Scientist: The target is a UspA domain-containing protein, with this sequence: MFEKITVGFDGSEASEKALRTACNLATTYGSELHISHTPKPETVAFAMGAVAGYHVATTMPSAEEVAEAAQKVLMQARTVAAEAGVAQPISHVGDGEPGRALVGHADEVGSDLIVTGRRGLGNLTAMVLGSTSQSVGHLAKCAHLTVA

The starting minibinder is: MMEVLLYIKDPNREDPNDPDGYPVLAARAVRYEDGRIEVEEIQPPGDMDEEEYKEMLEWLYDAIQ

All structures and binding effects here are model predictions, so experiments might show something different.

The first trial puts tyrosine in place of the binder's Glu3. What happens?

Colleague: Computed binding goes down sharply. Glu3, on the first strand, forms a salt bridge with target Arg118 and a backbone hydrogen bond with target Ala148. Losing the charge may matter, but the mutant cannot be placed reliably, so its contacts are unknown. The starting design remains our template, the best so far.

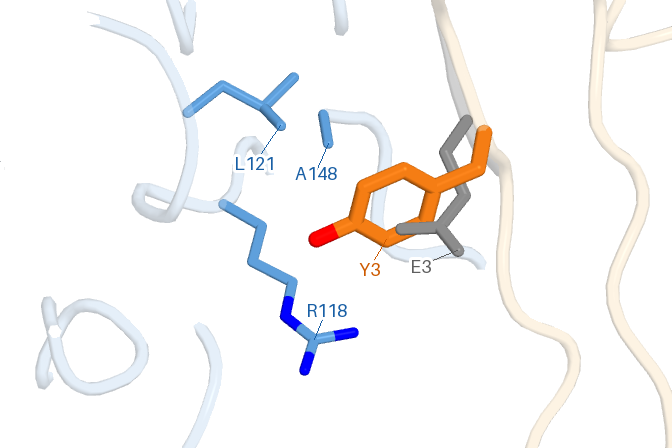
Tyrosine (orange) in place of Glu3 (gray), with target Arg118, Leu121 and Ala148 in blue. Throughout, dashed lines are the polar contacts of just the one model drawn; some don't hold up in repeat predictions, and the text doesn't count them.

Scientist: What about arginine in place of Val4, next along the strand?

Colleague: That is predicted to destabilize the complex greatly. Val4 rests against target Leu145 and Val147. No dependable arrangement emerges with arginine, whose charge probably suits this nonpolar patch poorly.

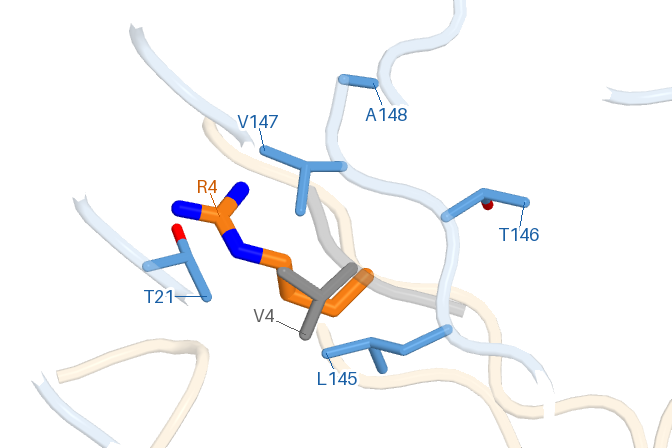
Arginine in place of Val4, with target Thr21, Leu145 and Val147.

Scientist: And tyrosine in place of Asp18, in a binder loop?

Colleague: Computed binding goes up. Aspartate only grazes target His138, whereas tyrosine packs against it, plausibly because its ring offers a broader surface. Binder Lys9 also gains packing against target Ala140, and binder Asp20 against target Lys141. Tyr18 joins the template.

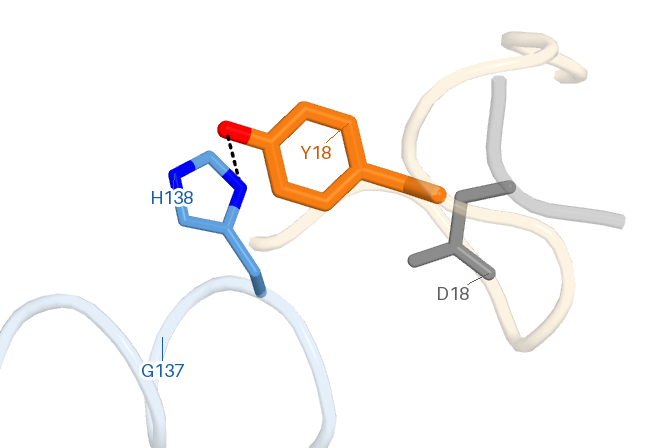
Tyrosine in place of Asp18, with target Gly137 and His138.

Scientist: How does threonine in place of Asp49 fare?

Colleague: Computed binding is essentially unchanged. Neither residue keeps a lasting contact with the target from this loop position, which fits the result. The template retains Asp49.

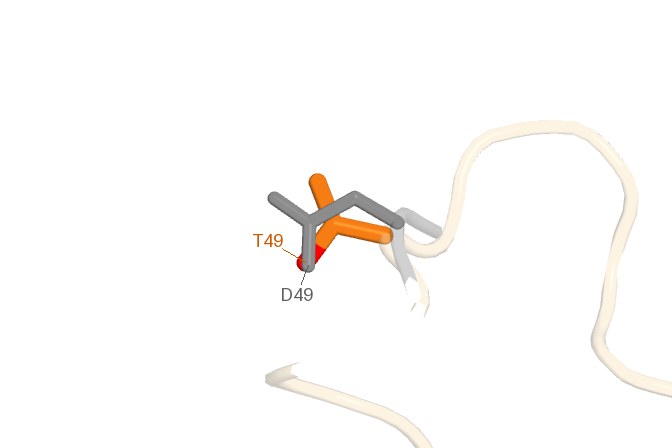
Threonine in place of Asp49, with no target residue near enough to show.

Scientist: What does leucine in place of Val4 do?

Colleague: It is predicted to stabilize the complex. Valine touches target Leu145 and Val147, while leucine keeps Val147 and trades Leu145 for Thr21 on a target helix. Considering the arginine trial, extra reach seems useful provided the side chain stays nonpolar. Leu4 is carried forward.

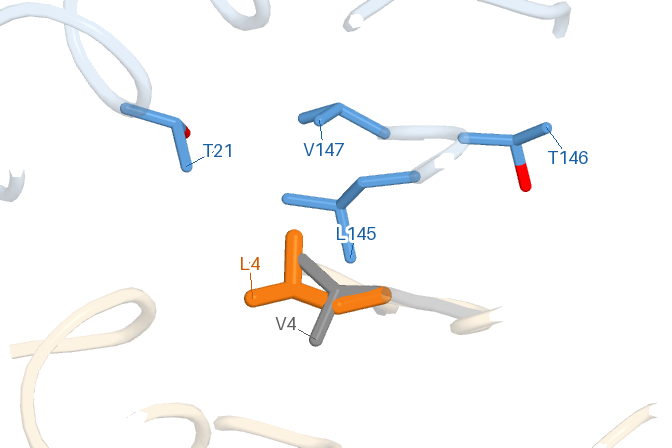
Leucine in place of Val4, with target Thr21, Leu145 and Val147.

Scientist: Suppose the loop has serine in place of Tyr18?

Colleague: Computed binding goes down a long way. Serine hydrogen-bonds to the backbone of target His138, but the ring's packing there disappears, as does binder Lys9's contact with target Lys141. A small polar group apparently cannot replace the aromatic surface, so Tyr18 stays.

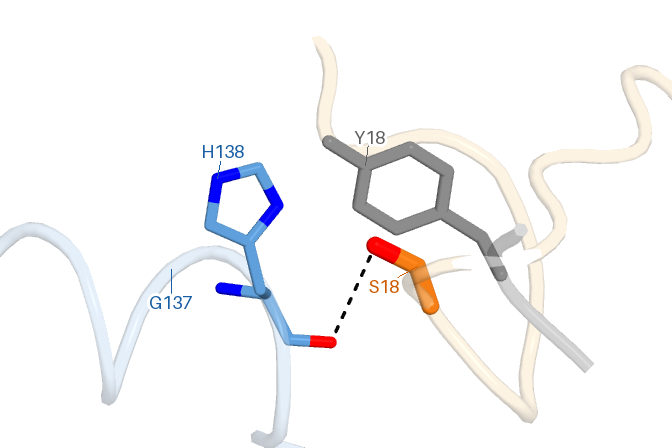
Serine in place of Tyr18, with target Gly137 and His138.

Scientist: Back on the first strand, what about lysine in place of Glu3?

Colleague: The mutation is predicted to destabilize the complex. The backbone hydrogen bond to target Ala148 survives, but the salt bridge to target Arg118 and packing on target Leu121 are lost. Binder Lys9 also leaves target Lys141. Together with the tyrosine result, this suggests Arg118 favors an acidic partner.

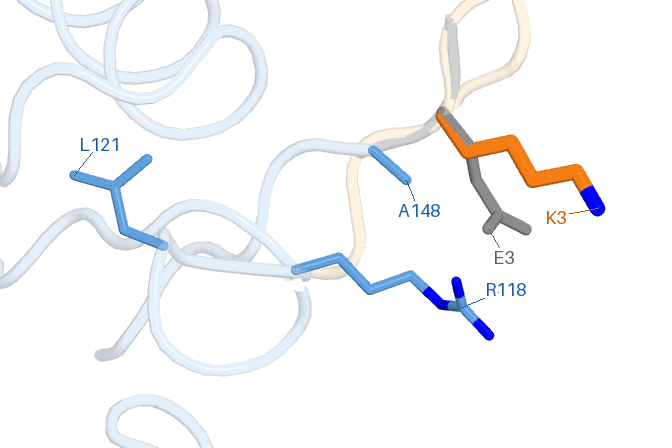
Lysine in place of Glu3, with target Arg118, Leu121 and Ala148.

Scientist: And valine in place of Leu5, on the same strand?

Colleague: Computed binding goes down. Both residues pair with the backbone of target Thr146, but only leucine lies against target Arg118, so valine is probably too short. Elsewhere, binder Asn17 gains a backbone hydrogen bond to target His138, while binder Lys9 loses target Lys141.

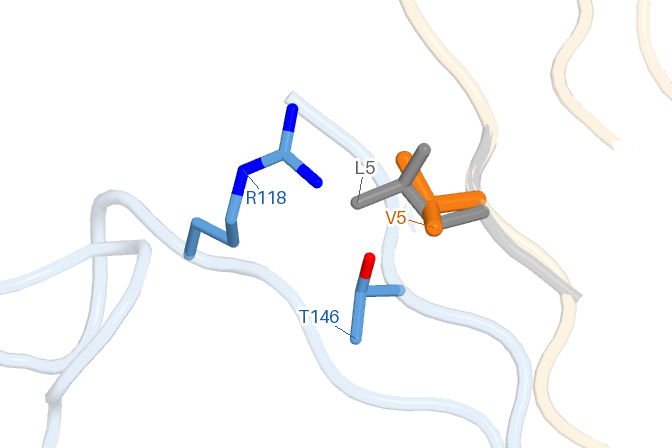
Valine in place of Leu5, with target Arg118 and Thr146.

Scientist: What comes of tyrosine in place of Asn17, in the loop?

Colleague: It is predicted to destabilize the complex severely. Asparagine merely brushes target His138, while tyrosine packs against it and hydrogen-bonds to it through the binder backbone. Binder Lys9 again loses target Lys141, but that also happens in milder setbacks, so the contacts don't explain so large a drop.

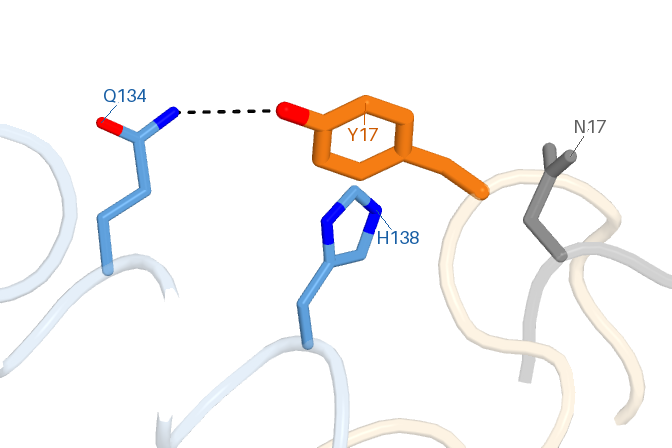
Tyrosine in place of Asn17, with target Gln134 and His138.

Scientist: How about methionine in place of Lys9, on the first strand?

Colleague: Computed binding goes down steeply. Lysine hydrogen-bonds to the backbone of target Ala140 and lies against Ala140 and Lys141. Methionine touches target Leu129 and Ala140, but its side chain cannot donate that bond. Binder Pro23 and Trp59 gain contacts with target Leu129 and Leu145, respectively, while binder Tyr18 and Asp20 lose theirs with target His138 and Lys141. Lysine may therefore help seat the loop.

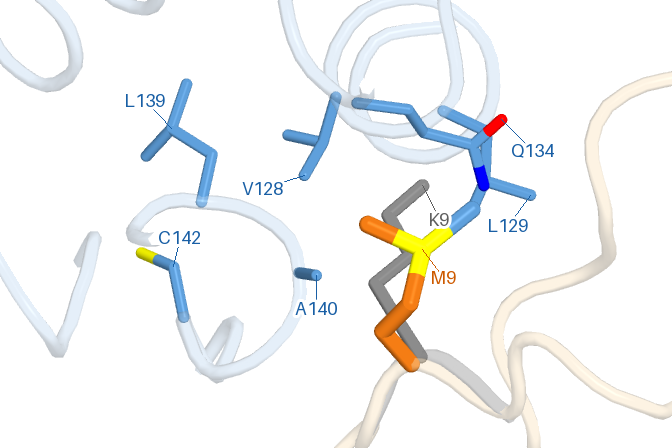
Methionine in place of Lys9, with the old binder overlaid on the new pose and target Leu129, Ala140 and Cys142 shown.

Scientist: In the binder's helix, what does phenylalanine in place of Ala63 do?

Colleague: A large destabilization of the complex is predicted. Alanine sits against target Leu25, and its backbone hydrogen-bonds to target Asn24. A bulky ring may not fit there, though the mutant's placement is too uncertain to tell.

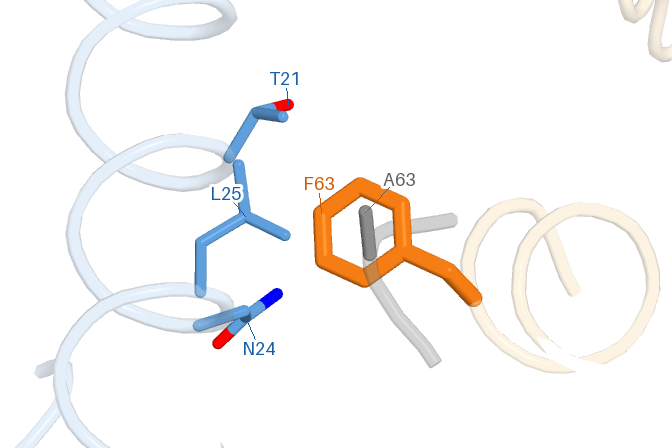
Phenylalanine in place of Ala63, with target Thr21, Asn24 and Leu25.

Scientist: And isoleucine in place of Arg28, on the second strand?

Colleague: Computed binding goes down markedly. Neither residue touches the target consistently, and the only contact change is that binder Trp59 gains target Leu145. That leaves the loss unexplained.

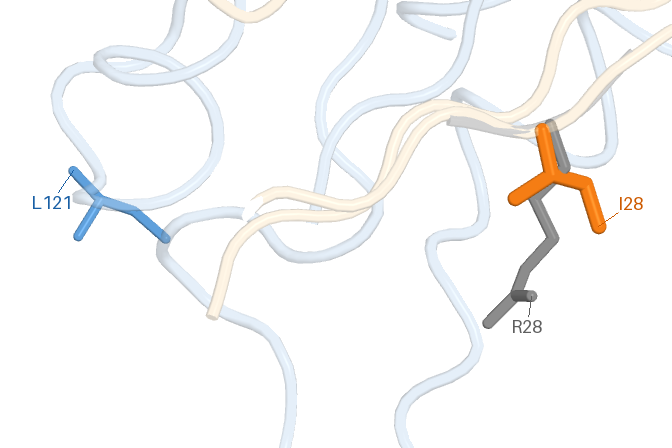
Isoleucine in place of Arg28, with target Leu121.

Scientist: What happens with glutamine in place of Lys9?

Colleague: It is predicted to destabilize the complex, though less than methionine. Glutamine still touches target Lys141, but its packing and hydrogen bond shift from target Ala140 to Cys142. Binder Asp20 also loses target Lys141. A polar tip seems to fill lysine's role only partly, and the template keeps Lys9.

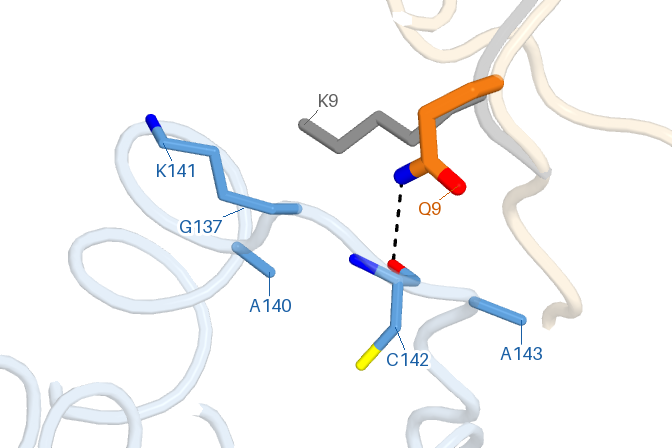
Glutamine in place of Lys9, with target Ala140, Lys141 and Cys142.

Scientist: What about glutamate in place of Trp59, in the helix?

Colleague: Computed binding holds roughly steady. Tryptophan covers target Met1, Phe2, Leu25, Tyr29 and Leu113. Glutamate still packs against Met1 and Tyr29, and hydrogen-bonds to the backbone of Met1 and Phe2, while binder Leu4 gains target Leu145. These gains may offset the lost nonpolar surface. Trp59 stays in the template.

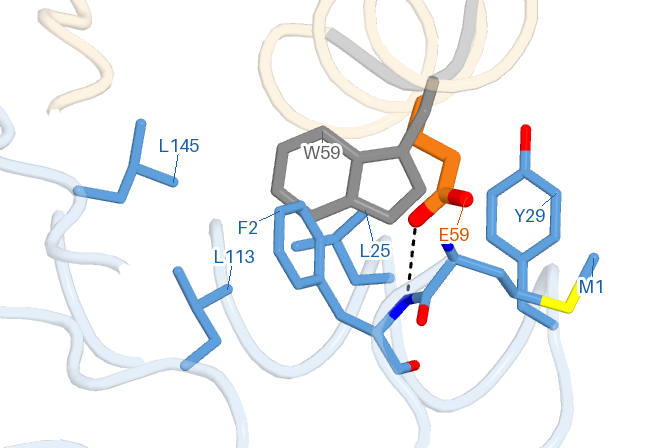
Glutamate in place of Trp59, with target Met1, Phe2, Leu25 and Tyr29.

Scientist: And aspartate in place of Trp59?

Colleague: Computed binding goes down substantially. Of tryptophan's partners, aspartate keeps only target Tyr29, through packing and a hydrogen bond, while binder Asp62 loses those same interactions with Tyr29. Being a carbon shorter than glutamate, aspartate probably cannot reach the target backbone to compensate.

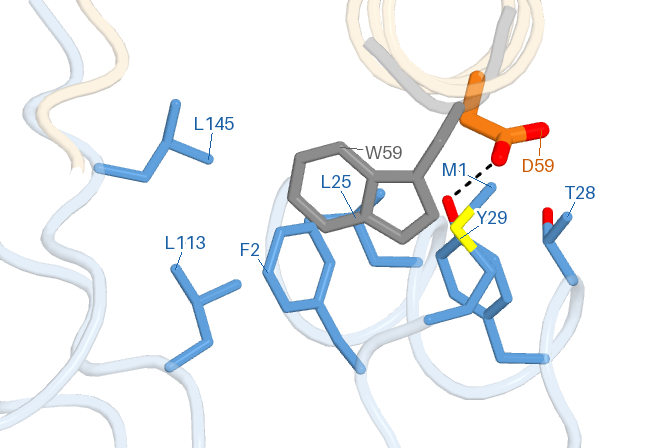
Aspartate in place of Trp59, with target Met1, Phe2, Thr28 and Tyr29.

Scientist: How does arginine in place of Tyr53, in the same helix, fare?

Colleague: This mutation is predicted to stabilize the complex, and it enters the template. Neither residue has a persistent target contact, so the interface offers no direct explanation.

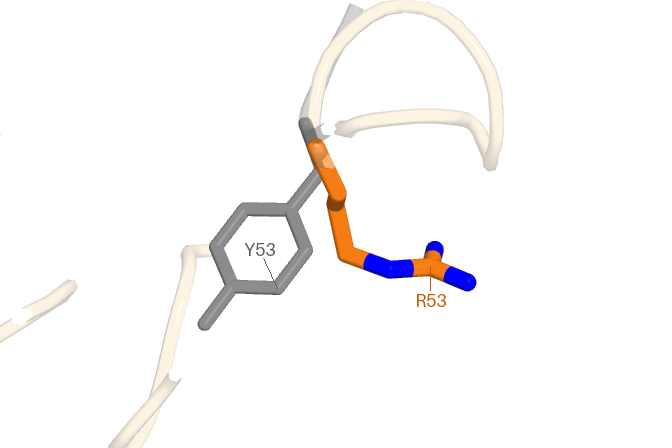
Arginine in place of Tyr53, with no target residue near enough to show.

Scientist: Which design ranks best overall?

Colleague: The one combining Leu4, Tyr18 and Arg53, whose computed binding is far above the starting design's: MMELLLYIKDPNREDPNYPDGYPVLAARAVRYEDGRIEVEEIQPPGDMDEEERKEMLEWLYDAIQ

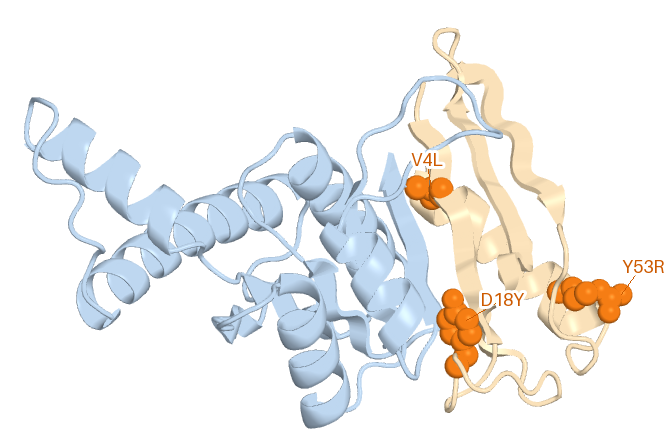
The final complex, with the target pale blue, the binder pale orange and the side chains that differ from the start as orange spheres.

Scientist: So what does this target want from a binder?

Colleague: The predictions favor a strand whose positions 3, 5 and 7 pair with the backbone of target Ala148, Thr146 and His144. Along it, they prefer acidic Glu3 and the reach of Leu5 beside target Arg118, nonpolar Leu4 against target Thr21 and Val147, and Lys9 donating a hydrogen bond to target Ala140. Binder Leu6 adds packing on target Phe2 and Leu145.

In the loop, they favor an aromatic ring at position 18 against target His138. In the helix, position 63 does better small, and position 59 accepts either tryptophan's broad packing or glutamate's hydrogen bonds. Binder Arg28, which touches target Leu124 in the final complex, and Arg53 are both preferred for unclear reasons.

The predictions argue against losing the acid at binder position 3, adding positive charge at 4, shortening 5 or 18, replacing Lys9, putting aspartate at 59, or placing bulky rings at 17 or 63.